Student: A tryptophan on one of the target's loops stands out at this site. The target is a DUF5675 family protein from Aeromonas, possibly a single domain of it.

Target sequence: MHFELKTHNIDGVGNFGSLFLDGELIARTCEREWLNNHPKKSCIPEGTYAMIPYESPSMGLCYALVNPELGVTLESAPGKRAHIVLQAGNFPVDVEGSIALGTTWHASSWGVKESRRAIFKFNEEFGLHKGLEHTLTITRLL

Starting 64-residue minibinder: RRRRLLEQFRELIRAFRSGNGDFDLDSDSDSDSSSSSSSGRTAFFRLAFALLDEIFLYWDEDAQ

Predicted starting complex, target first:
């Protein structure tokens, strides 16, 4: 499947978006602000990524995002971003460049809610444990 | 239409950065904000995120 993530960056705060499949809203997202792809401090660049099943040492089985031409690799390499995944988290500080999914927006902060539920639903619906692979295109509004 | 939504959102962000975000736009949302920072904060985020949802919904308006 091919997912589209449409985001808007708020300098000093974070990068917030909506995840779509065929025009259907799947989840809301929360990322670190755009800081020139700086490891652990920035969201990842706009572009198209492979979304692949990955055994994270810290989180177990999850979806990782990979595009080496954009500096995002599955495993650590000099000067590259690694272990960028779809994960649980409510606020930009909860992720180090990965993408947090939520079911709804937070009521009183720049963030999302029910992130564990959103991730569980996404991973189950789109076949993480079946080894299904997808693509994700990230676009950032100015 | 989308350009207008983006301008509205950017104005909201400007207000947030200059103050506590106690900005009350004319919308159909239930904006029952009080003078407390907690209540005004909730009203602000409800409006800000509603604008974001609309912007993302109409993202492909010109996709013909």
């Amino acid at each position: 499947m091919h997912f589209e993530l449409k985001t808007h960056n708020i300098d000093g705060v974070g990068n917030f978006g909506s995840l779509f499949l065929d025009g259907e809203l799947i989840a809301r997202t929360c990322e670190r602000e755009w800081l020139n792809n700086h490891p652990k401090k920035s969201c990842i660049p706009e572009g198209t990524y492979a979304m692949i099943p990955y055994e994270s040492p810290s989180m177990g089985l999850c979806y990782a995002l990979v595009n080496p031409e954009l500096g995002v690799t599955l495993e650590s390499a000099p000067g590259k971003r690694a272990h960028i995944v779809l994960q649980a988290g409510n606020f930009p500080v909860d992720v180090e460049g990965s993408i947090a999914l939520g079911t709804t927006w937070h009521a009183s902060s720049w963030g999302v809610k029910e992130s564990r539920r959103a991730i569980f639903k996404f991973n189950e619906e789109f076949g993480l444990h079946k080894g299904l692979e997808h693509t994700l295109t990230i676009t950032r509004l100015l | 239409r989308r350009r207008r939504l983006l301008e509205q959102f950017r104005e909201l962000i400007r207000a947030f950065r200059s103050g506590n975000g106690d900005f009350d736009l004319d919308s159909d949302s239930d904006s029952d904000s009080s003078s407390s920072s907690s209540s005004g904060r909730t009203a602000f985020f409800r409006l800000a995120f509603a604008l974001l949802d609309e912007i993302f919904l109409y993202w492909d308006e010109d996709a013909q």

How do they meet?

Tutor: Every structure and binding change here is a computational prediction, with nothing measured. That tryptophan is target W110, and binder I13, F44, F45 and F49 gather around it. The binder's first helix also reaches target H8, I10, D11 and L142, while its second runs from the W105 loop onto the neighbouring strands. Each trial modifies the best design so far, the parent sequence.

Student: What verdict would you give L6Q?

Tutor: Favourable; predicted binding goes up. In the first helix, L6 only grazes target L142. Glutamine hydrogen-bonds to target H8 and the L142 backbone and rests against H8 and L141. Its amide probably suits these polar partners, outweighing a lost salt bridge between binder D60 and target K6. L6Q is kept.

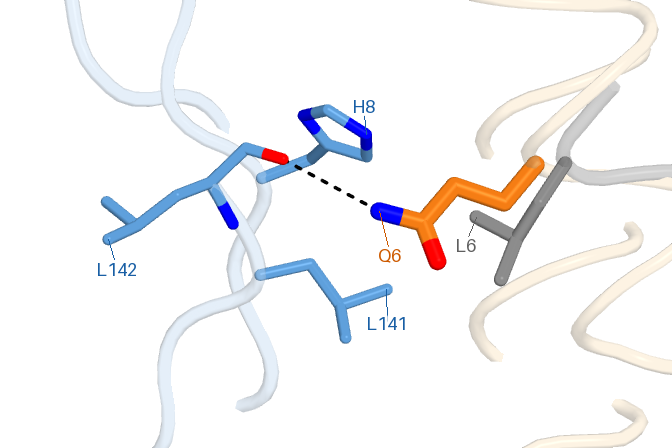
L6Q beside target H8, L141 and L142, with the old side chain gray, the new one orange and target residues blue. Dashes in these pictures mark polar contacts in a single prediction; the discussion ignores those that don't recur across predictions.

Student: What does S27D/L52Y do to affinity?

Tutor: It lowers predicted affinity, and the binder has no reliable placement. Loop residue S27 has no lasting target contact, whereas second-helix L52 lies against target H8. Tyrosine may crowd that spot, though the pair can't be separated. The parent sequence stays.

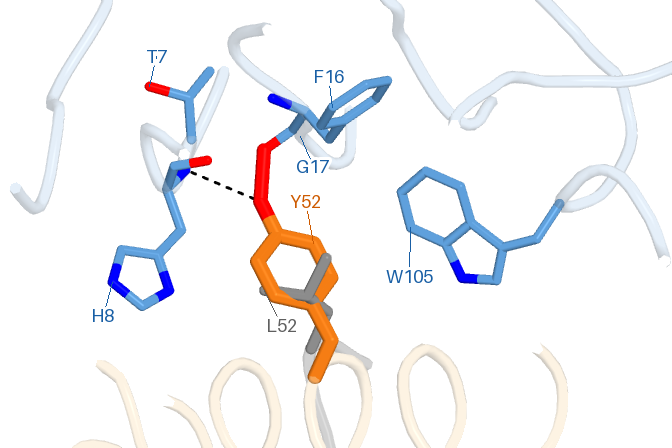
L52Y with target T7, H8, F16, G17 and W105.

Student: Does N20T outperform the parent sequence?

Tutor: No, predicted performance is on par. Neither side chain at this loop position engages the target consistently, and the substitution is dropped.

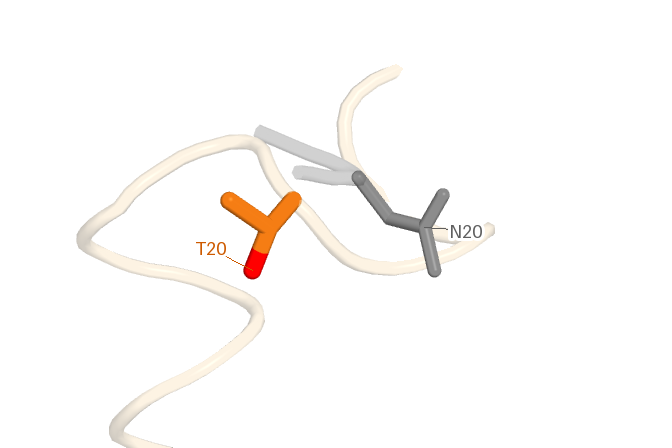
N20T, with the old binder laid onto the new pose and no target residue close enough to draw.

Student: Does binding rise after F49I?

Tutor: No, it is predicted to fall, and the pose becomes uncertain. F49, in the second helix, contacts target W105 and W110. A shorter, branched isoleucine probably can't replace a flat ring against those tryptophans. F49 stays.

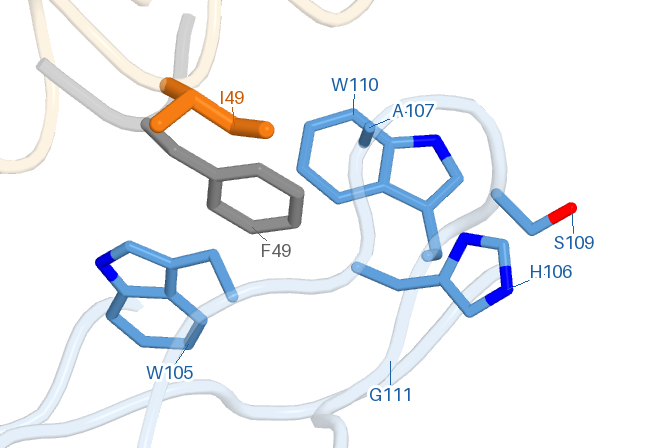
F49I with target W105, H106, A107, S109, W110 and G111.

Student: Would I regret ordering F9L/S31V/S34P/E54Q?

Tutor: No, predicted binding improves, and all four enter the parent sequence. In the first helix, F9 touches target H8, I10 and W110, while leucine keeps only H8. The other positions, in the loop and second helix, stay off the target. Binder W59 gains target T7, and binder Q6 loses its backbone hydrogen bond. These contacts don't explain the gain, and no single substitution earns the credit.

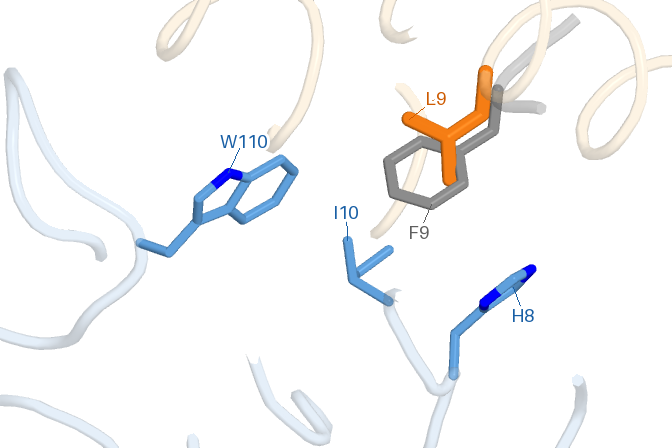
F9L with target H8, I10 and W110.

Student: How would you judge F45V/F56H?

Tutor: Very unfavourable; predicted binding drops sharply, with no dependable pose. Both sit in the second helix. F45 covers target S108, S109 and W110, and F56 spreads over K6, T7, H8, F16, G17, S18 and F20. Smaller valine and more polar histidine could each weaken that packing. Neither is kept.

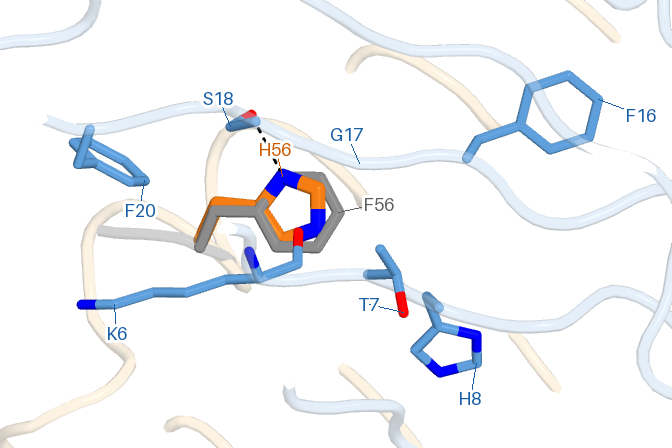
F56H with target K6, T7, H8, F16, G17, S18 and F20.

Student: What effect does L52H have on affinity?

Tutor: It greatly lowers predicted affinity, leaving the pose unresolved. This time position 52 changes alone. Together with the tyrosine variant, it suggests that the spot against target H8 prefers an aliphatic side chain to a ring with polar atoms. Leucine stays.

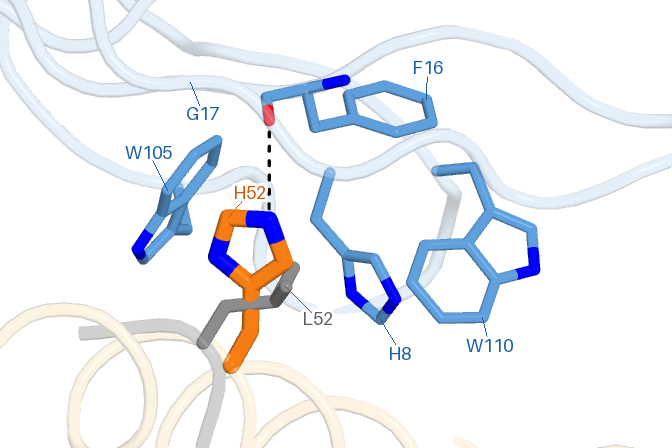
L52H with target H8, F16, G17, W105 and W110.

Student: Does R2D/T42I/F49V/W59A beat the parent sequence?

Tutor: No, it is predicted to underperform badly, without a credible pose, and is discarded. First-helix R2 leans on target L141. In the second helix, T42 brushes target A107 and S108, F49 meets both tryptophans, and W59 covers K6, T7, T139 and L141. Losing two large rings is a plausible cause, consistent with F49I, but the effects are entangled.

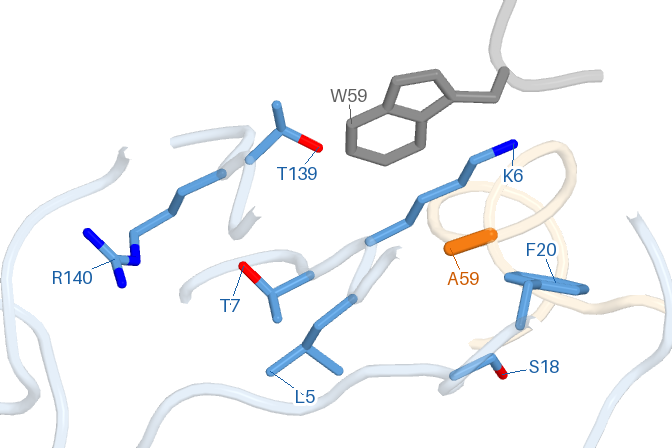
W59A, with the variant laid onto the earlier design's pose, near target L5, K6, T7, S18, F20, T139 and R140.

Student: Does binding go up with R46K?

Tutor: No, it stays flat in the prediction. This second-helix position keeps its positive charge and has no stable target partner either way. Binder W59 loses target T7 at no evident cost. R46 remains.

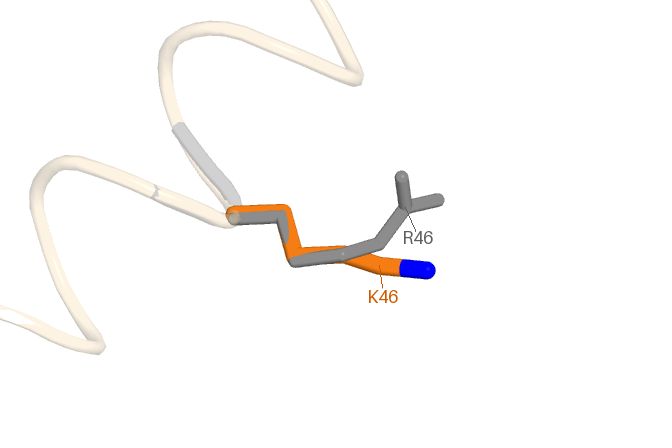
R46K, with no target residue close enough to draw.

Student: Is L9M/R10Y/R41T/W59Q an order I'd regret?

Tutor: Probably; predicted binding gets much worse, and no trustworthy pose emerges. In the parent sequence, L9 touches target H8, while R10 and R41, one on each helix, hydrogen-bond to the backbones of target L142 and S108. Replacing both long donors and the W59 ring may remove too much support, though no one change can be blamed. All are dropped.

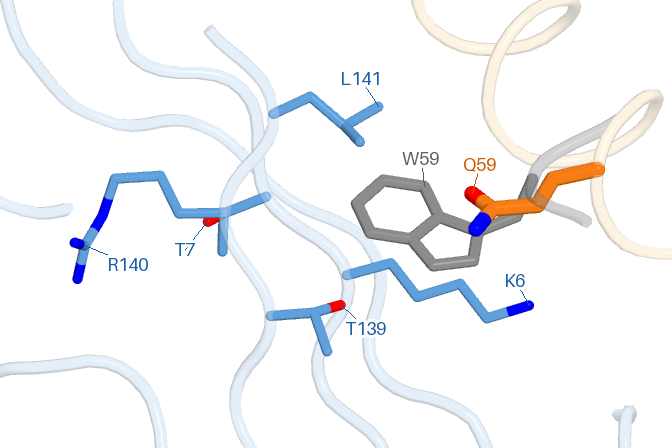
W59Q with target K6, T7, T139, R140 and L141.

Student: What's your verdict on D24N?

Tutor: Neutral; predicted binding is flat. It removes a negative charge from the loop, where neither residue holds on to the target. The parent sequence is unchanged.

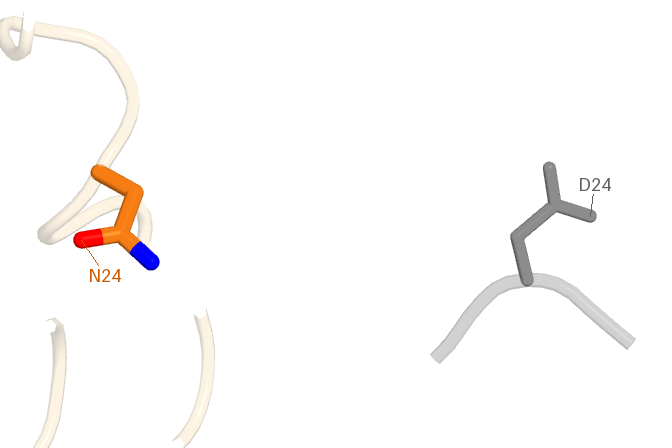
D24N, with the old binder laid onto the new pose and no target residue close enough to draw.

Student: How does E7R/D32I affect affinity?

Tutor: It raises predicted affinity, and both are carried forward. Neither first-helix position 7 nor loop position 32 has a persistent target contact before or after, and binder W59 loses target T7. The binder becomes less negative, but the contacts offer no explanation.

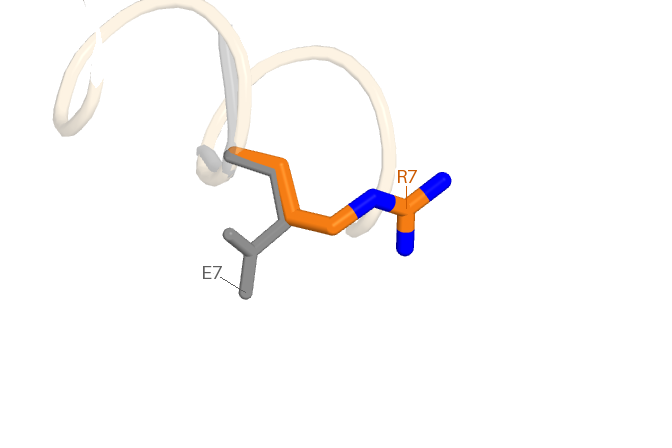
E7R, with no target residue close enough to draw.

Student: Is it fair to say L9V outperforms the parent sequence?

Tutor: No, it underperforms in the prediction. Leucine reaches target H8 and valine loses that contact, probably because it is too short. Phenylalanine also reaches H8, which fits a need for length here. L9 stays.

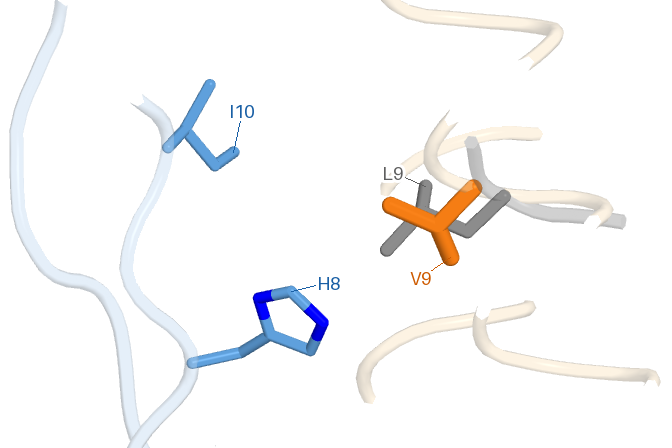
L9V with target H8 and I10.

Student: Does binding increase after R1G?

Tutor: Yes, it is predicted to rise, so G1 joins the parent sequence. Neither residue at the binder's N-terminus settles against the target, so the contacts leave this gain unexplained.

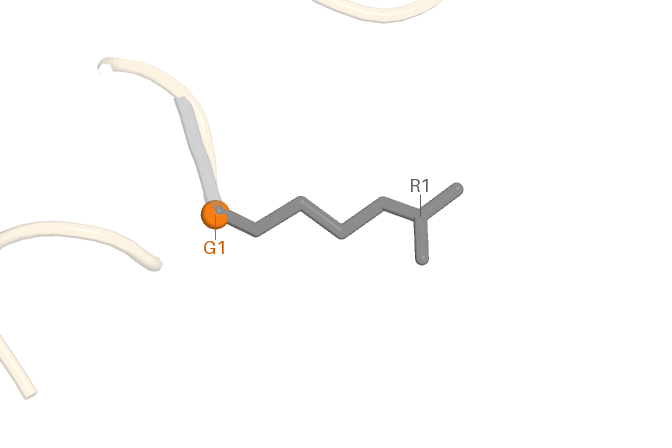
R1G, with no target residue close enough to draw.

Student: Would ordering R41Y/F45M/I55L/F56N be a regret?

Tutor: Probably; predicted binding is far weaker and the placement unreliable. These second-helix changes replace the R41 hydrogen-bond donor to target S108, the F45 ring on W110, the light touch of I55 on H8 and L141, and the F56 ring, which now also reaches W105. Small, polar asparagine seems a poor substitute there, but isn't tested alone. None is kept.

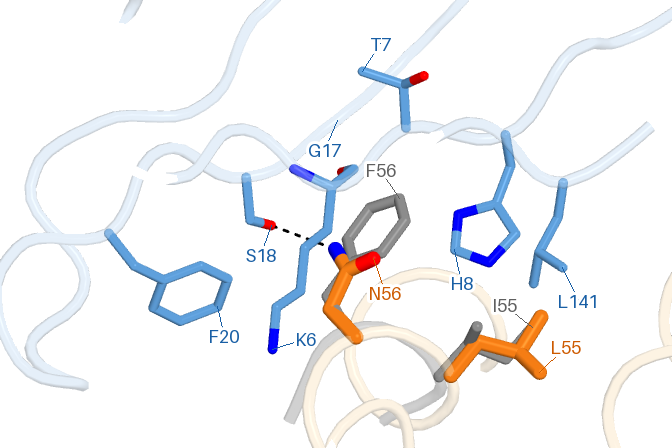
F56N and I55L with target K6, T7, H8, G17, S18, F20 and L141.

Student: What verdict does F44I/F56L get?

Tutor: Unfavourable; predicted binding goes down, though a pose survives. Second-helix position 44 loses target W110. Leucine at 56 keeps target K6, T7, G17 and S18 but gives up H8, F16, F20 and W105. Other contacts shift, with binder I55 gaining target H8 and L9 losing it. The aliphatic replacements apparently cover too little of the aromatic surface, so both phenylalanines stay.

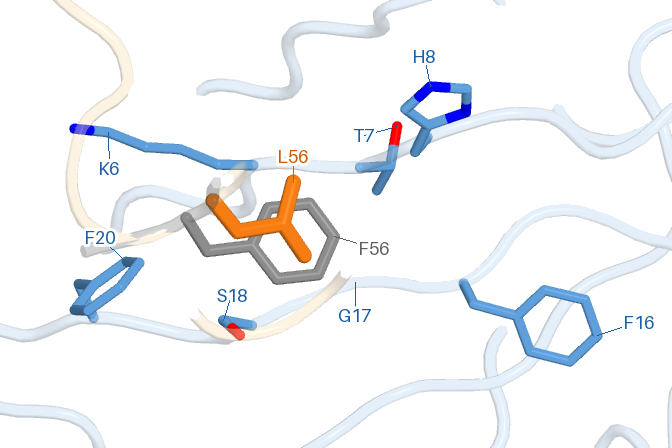
F56L with target K6, T7, H8, F16, G17, S18 and F20.

Student: What does F56Q do to affinity?

Tutor: It lowers predicted affinity steeply and is rejected. Glutamine trades all the ring's packing for a hydrogen bond to the target K6 backbone, and binder Q6 loses target H8 and L141. This isolates position 56 and suggests that a polar contact can't replace broad hydrophobic cover, in keeping with the histidine, asparagine and leucine variants.

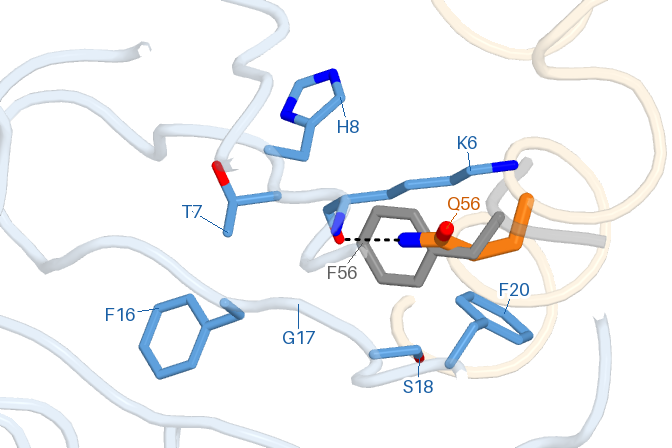
F56Q with target K6, T7, H8, F16, G17, S18 and F20.

Student: Which design comes out best overall?

Tutor: The one carrying R1G/L6Q/E7R/F9L/S31V/D32I/S34P/E54Q. It is predicted to bind far better than the start, and its modelled interface is confident.

Final sequence: GRRRLQRQLRELIRAFRSGNGDFDLDSDSDVISPSSSSSGRTAFFRLAFALLDQIFLYWDEDAQ

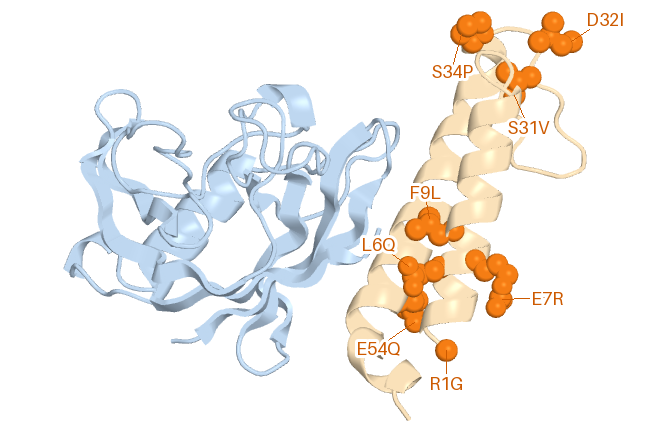
The whole final complex, with the target pale blue, the binder pale orange and side chains that differ from the start as orange spheres.

Student: So what does this target want from a binder?

Tutor: The predictions favor phenylalanine at binder position 56, across the target's strands, and at 49, against target W105 and W110. Around target H8, they favor leucine at 52, a side chain with leucine's reach at 9, and hydrogen-bonding glutamine at 6.

Binder F44 and F45 on target W110, W59 on the strands, and the backbone hydrogen bonds from R10 and R41 look worth keeping, although they change only in combinations. Binder I13 on target I10 and W110, R17 bonding to the D11 backbone, and the D53 salt bridge to target R28 persist but are untested.

Some predicted gains arise away from the interface and give no clear chemical rule. At the interface, the predictions argue against shrinking the aromatic side chains, shortening position 9, or putting polar residues at 52 or 56.